# Refining a minibinder against a thioesterase family protein

The starting design is a 71-residue minibinder that lays a strand and a helix against a thioesterase family protein from an Anaerolineae bacterium.

Target sequence: MSRVKLEEQPTYEFSHTVTVRVTDLNYGNHLANDAVVGLISEARVHLLRTLGLSELNLGDGQTGIILGDLVVNFKAEGFLFDVLHIDCHIGDISRKSFRIFYRLSKDAQLVALAETGIITFNYADRQTVSIPNTFLQALNNYQNS

Starting design: DDVVELRVGSVEAVARVRARGVDEDGERWADIRIDVRDPATGRTINIVLLNTGPFSLESLARAAIREFRAQ

A model of the two together, with the target as the first chain:
Amino acid sequence: MSRVKLEEQPTYEFSHTVTVRVTDLNYGNHLANDAVVGLISEARVHLLRTLGLSELNLGDGQTGIILGDLVVNFKAEGFLFDVLHIDCHIGDISRKSFRIFYRLSKDAQLVALAETGIITFNYADRQTVSIPNTFLQALNNYQNS
Amino acid sequence: DDVVELRVGSVEAVARVRARGVDEDGERWADIRIDVRDPATGRTINIVLLNTGPFSLESLARAAIREFRAQ
């Protein structure tokens, strides 16, 4: 059976930090794998905010995003009060979708790798739509600045 | 044996352990698949987790539904 193994990206242009909280722990006192799913979502919100955008508004007032897929490879344990660095990269840009690549680490130790497939979406029409130019411009300015 | 099905409102999730094994470093892994869908809207997501530590399928399915409904 072939596993989905992720690789680190050459670069990560976004960074976010969180501290592992008591509510992030499983009953064995380690960072819970289900909590990591939520941390990935927080990092995505922060990434969009860095671009001046949100999950509901990619800069044109009418285009948001929905999640199409999520892949996580867990590498090492996290513990209470660990400071996690969540580095992100936006790539694999198509007409109506892109991928976000995530690297979670502590003290340079890899904790997890993740990817989300993101689909650009008009919530009012309930339809997938093209990535708006406002998003592409914001991203290009950020990545090339 | 390794399947959990949950529903919260109209949102349904099926989480399963698809495979288990030992990697080249001797570490145990589990390939977990979670399919979340809402028949009312036709929205779906597919989640793939490659776990190398303890997990609860029920907790993962709940987290998946929570993230799904947040959008």

The binder's fourth strand pairs with a target strand through backbone hydrogen bonds, from binder N46, V48 and L50 to target L70, V72 and F74. Alongside, the binder's helix rests against target N33, D34, V37 and S41. All structures and binding changes here come from computer prediction, not from experiments. Each candidate is compared with the baseline, the best design so far, and substitutions always refer to the binder.

## E67M

E67M leaves predicted affinity about the same, so the baseline stands. On the helix, glutamate touches target V37 and hydrogen-bonds to target S41, whereas methionine leans toward target L67 and L70. The new nonpolar contact may offset the lost hydrogen bond.

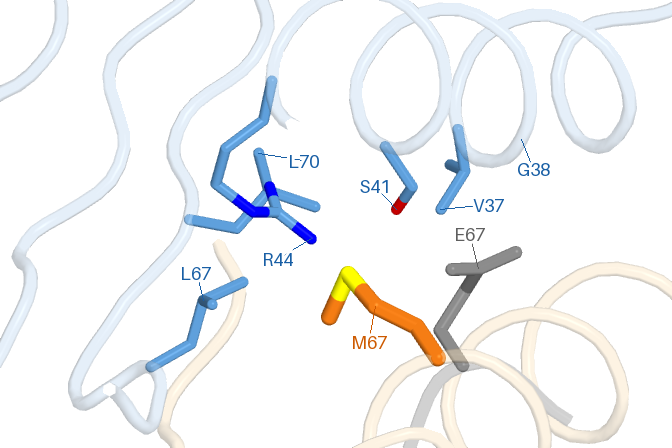
E67M is shown with the old side chain in gray, the new one in orange, and target V37, G38, S41, R44, L67 and L70 in blue. These views use one predicted model apiece and draw its polar contacts as dashes; the description keeps to bonds found in a majority of the models.

## A63S

With A63S, the modelled interaction gets weaker, and alanine stays. This helix position lies against target D34, and serine keeps that contact while adding a hydrogen bond. The bond may not repay the cost of stripping water from a hydroxyl in a tight space.

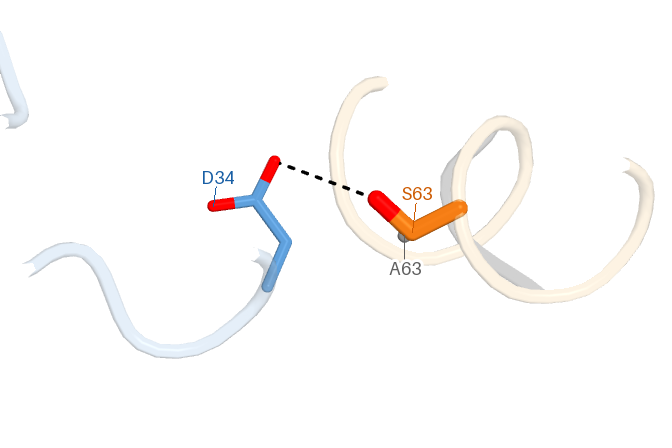
A63S is shown beside target D34.

## I47N and L50Y

Combining I47N with L50Y makes predicted affinity far lower, and both are dropped. On the pairing strand, asparagine still meets target L70, but sets a polar amide against a nonpolar side chain. Tyrosine preserves the backbone pairing and the contact with target N73 while losing target R3. Either substitution, or both, could be responsible.

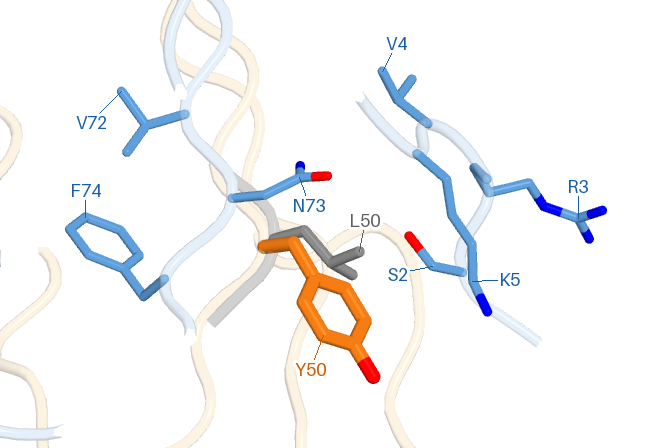
L50Y is shown with target residues including R3, V4, N73 and F74.

## I47V

I47V strengthens the modelled interaction and becomes the baseline. Valine touches target L70 just as isoleucine does, and binder A63 now reaches target V37. Both side chains are branched near the backbone, which suits a strand, but valine is one carbon smaller and may let the helix settle closer.

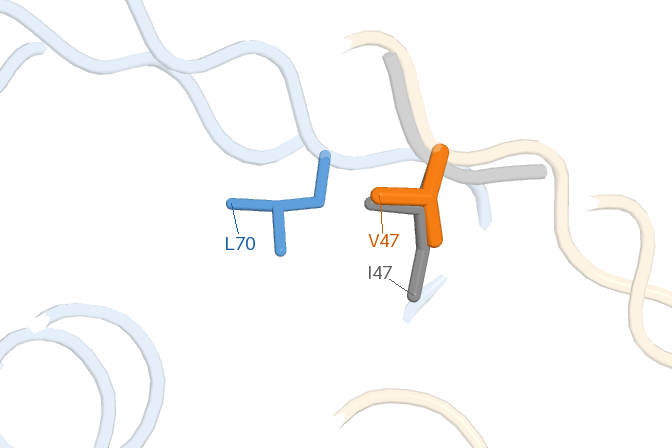
I47V is shown next to target L70.

## V36L and V47I

Predicted affinity is much lower with V36L and V47I, so neither is kept. Position 36, on the third strand, has no steady target contact in either form, and the restored isoleucine still meets target L70. Elsewhere, binder A63 loses target V37, and binder E67 loses a salt bridge to target R44. Undoing I47V probably explains some of the drop, and leucine may also disturb the binder's fold.

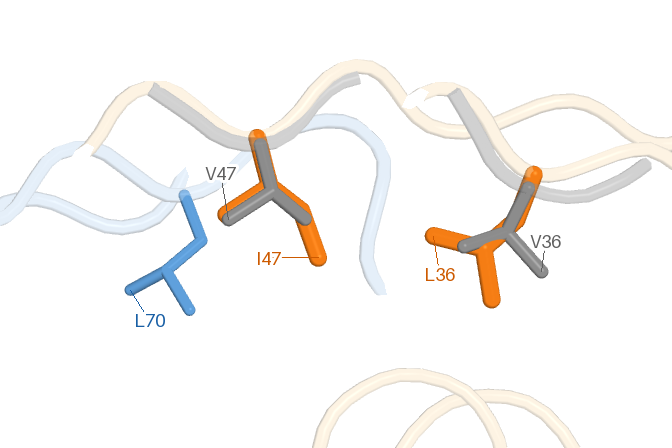
V47I and V36L are shown with target L70.

## I45L

I45L raises predicted affinity and is carried forward. In the baseline, this strand isoleucine contacts target L67, while leucine extends across target L67, G68 and D69. The two are the same size, so leucine's more distant branch point probably fits this surface better.

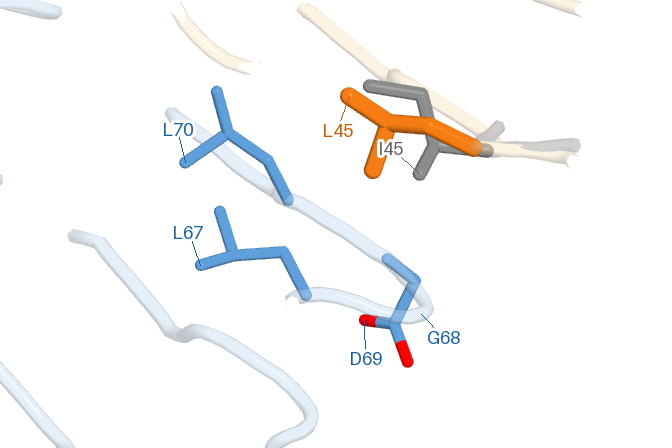
I45L is shown along target L67, G68, D69 and L70.

## V48M and L49M

Together, V48M and L49M make little difference to the modelled interaction and are not adopted. Position 48 keeps its backbone pairing and still touches target V4 and V71, while position 49 stays against target V72 and F74. Flexible, nonpolar methionines seem to do the same job as the originals.

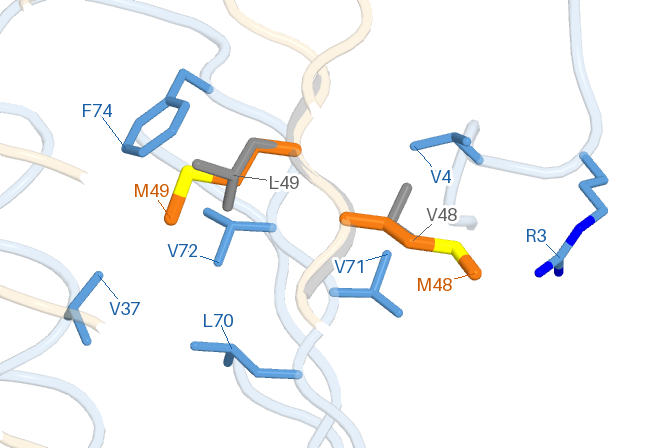
V48M and L49M are shown with target residues including V4, V71, V72 and F74.

## D1S

Predicted affinity holds steady with D1S, and the baseline is retained. Neither aspartate nor serine at the binder's first position makes lasting contact with the target, so this charge probably matters little.

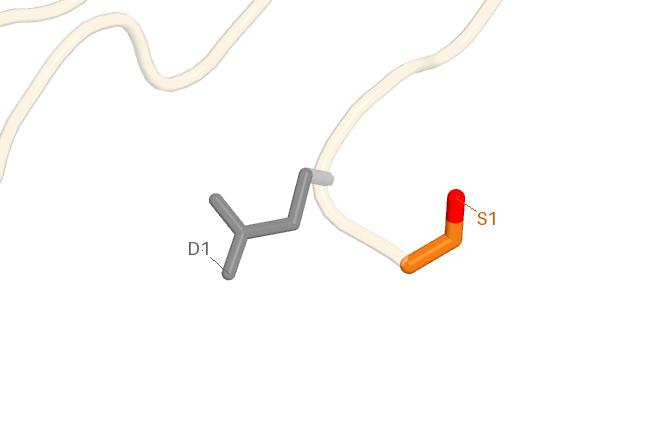
D1S is shown with the old binder laid onto the new pose and no target residue close enough to draw.

## T52A and A70R

The modelled interaction gets stronger with T52A and A70R, and both enter the baseline. At the strand's end, threonine's hydrogen bond to the backbone of target F74 gives way to alanine resting against that residue, and binder N51 takes over the hydrogen bonding. On the helix, position 70 goes from no steady contact to a salt bridge with target E55, though near the like charge of target R44. Binder V48 and L50 lose touch with target V4 and R3, respectively. Neither substitution is tested alone, so the gain belongs to the pair.

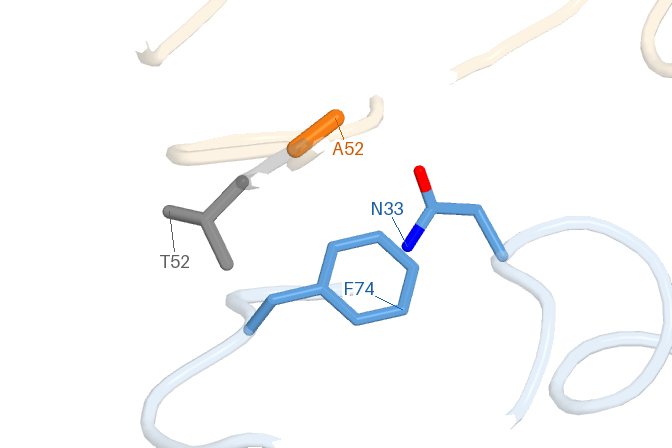
T52A is shown near target N33 and F74, with the old binder laid onto the new pose.

## L50Q

L50Q brings no real change in predicted affinity, so leucine remains. Glutamine keeps the strand pairing and the contacts with target V4 and N73, adding hydrogen bonds to the former's backbone and to the latter. Both it and binder D31 also touch target R3. The new bonds may merely replace bonds to water.

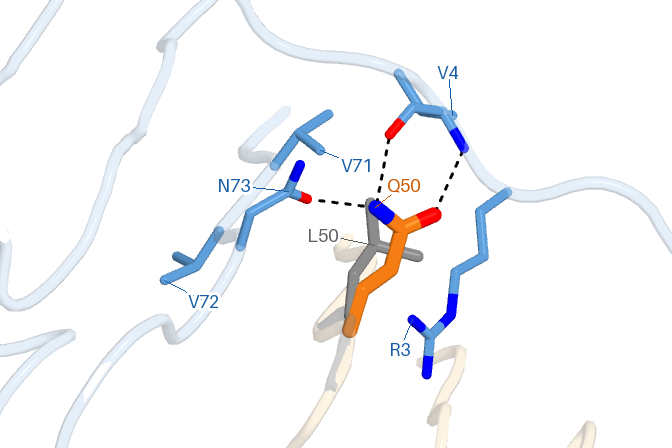
L50Q is shown among target R3, V4, V71, V72 and N73.

## V47W

V47W weakens the modelled interaction sharply and is discarded. Tryptophan reaches target V37 as well as L70, but binder L45 loses target D69, and binder N51 loses its hydrogen bond to target F74. Losses on both sides suggest that the bulky ring shifts the strand.

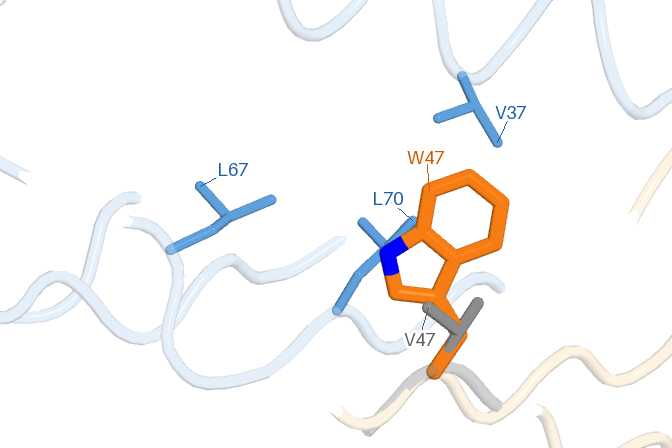
V47W is shown with target V37, L67 and L70.

## L60I

The L60I candidate is about level with the baseline in predicted affinity and does not replace it. Leucine on the helix lies against target N33 and D34, while isoleucine only grazes the latter. Close nonpolar contact with this polar patch appears to contribute little.

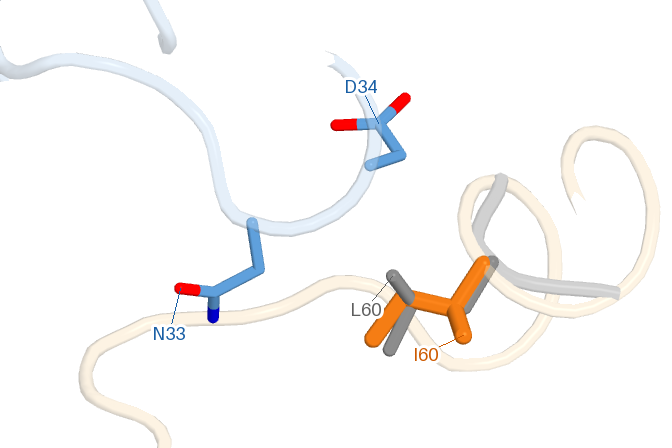
L60I is shown beside target N33 and D34.

## R70K

After R70K, the modelled interaction is essentially unchanged, and arginine stays. Lysine gives up the salt bridge to target E55, avoids the like charge of target R44 and hydrogen-bonds to target S41. Binder E67 shifts from target L67 to V37, and binder Q71 settles against target Y123. These exchanges may cancel out, and the salt bridge seems dispensable.

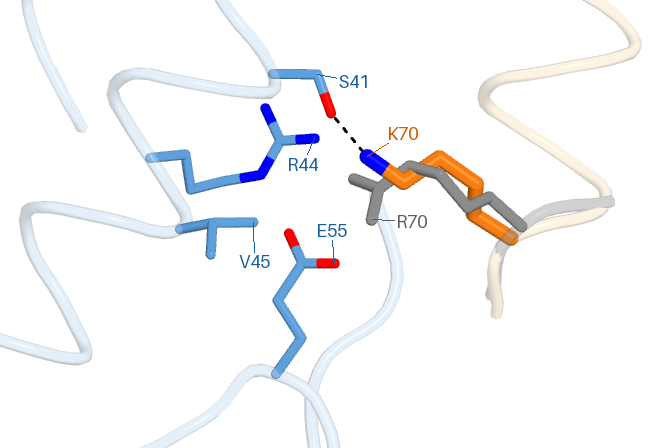
R70K is shown with target S41, R44, V45 and E55.

## N46A

Predicted affinity is lower with N46A, which is not kept. Backbone hydrogen bonds to target G68 and L70 survive. Farther along the strand, binder N51 trades its hydrogen bond to target F74 for simple contact, and binder L50 gains target R3. The local contacts do not explain the loss.

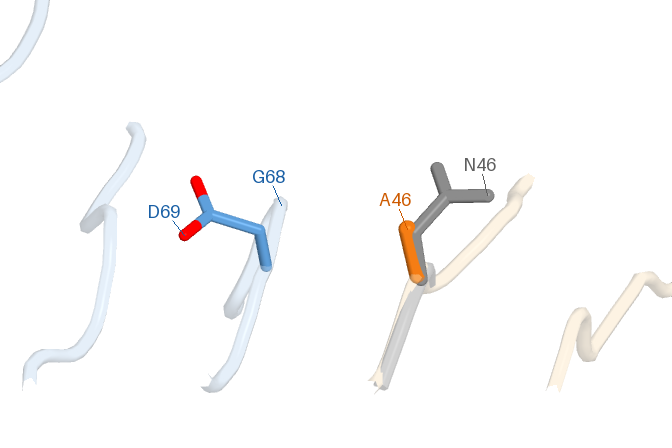
N46A is shown next to target G68 and D69.

## R43K and G53A

R43K and G53A leave the modelled interaction much as it is, so neither is adopted. Strand residue 43 goes from resting on target I66 to brushing target I66 and Y123. In the loop, glycine skims target N33, and alanine skims target E77 too. Both positions look peripheral.

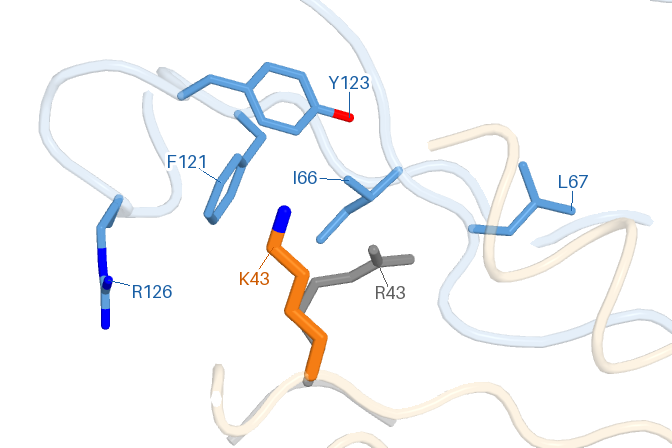
R43K is shown near target I66, L67, F121, Y123 and R126.

## V47I and Q71M

With V47I and Q71M, predicted affinity is about the same, and the baseline holds. Position 47 still meets target L70. At the binder's end, methionine loses glutamine's hydrogen bond to the backbone of target L67 but extends its contact to target I65. That nonpolar contact might offset a cost of isoleucine, though this candidate cannot separate the two.

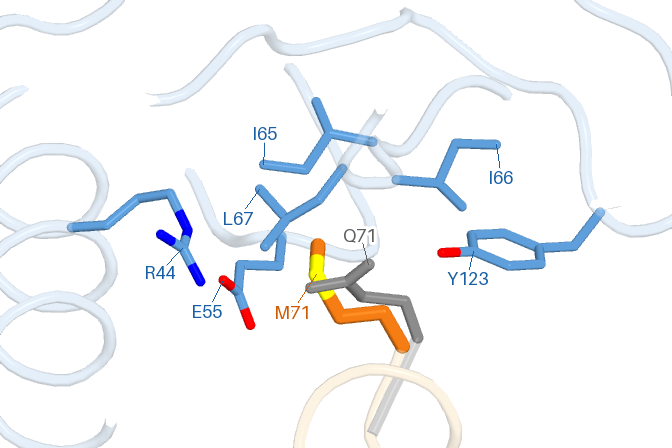
Q71M is shown with target residues including I65, I66, L67 and Y123.

## The final design and what the target favors

The best design carries I45L, I47V, T52A and A70R. Its predicted affinity is far higher than the starting design's, and its interface is modelled with confidence.

Final design: DDVVELRVGSVEAVARVRARGVDEDGERWADIRIDVRDPATGRTLNVVLLNAGPFSLESLARAAIREFRRQ

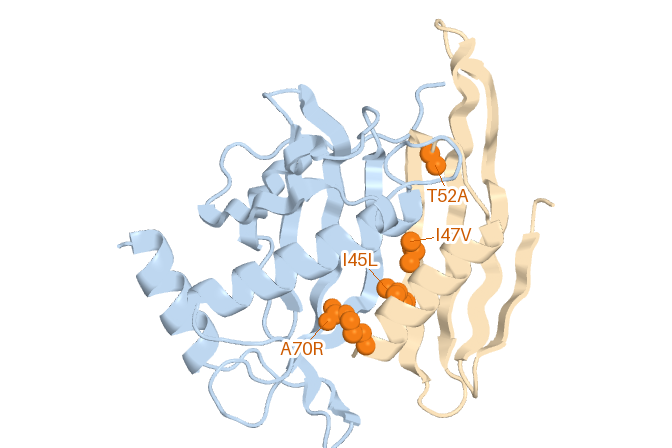
The final complex is shown with the target in pale blue, the binder in pale orange and the side chains that differ from the start as orange spheres.

The predictions favor a binder strand whose positions 46, 48 and 50 pair with the target backbone from G68 to F74. Side-chain shape matters along it, with leucine preferred at 45 against target L67 and D69, and compact valine at 47 against target L70. Binder positions 48 and 49 accept methionines together, 50 tolerates glutamine, and 46 does better as asparagine than alanine.

On the binder's helix, the predictions favor alanine at 63, facing target D34. A positive side chain at 70, arginine or lysine, does well in combination with alanine at 52 on the strand. Binder E67 bonds to target S41 and R44, and binder Q71 to the backbone of target L67, though neither side chain appears essential.

The substitutions to avoid, by these predictions, are a bulky ring at 47, serine at 63 and alanine at 46, along with the pairs I47N with L50Y and V36L with V47I. An added hydrogen bond or contact does not by itself make the modelled interaction stronger.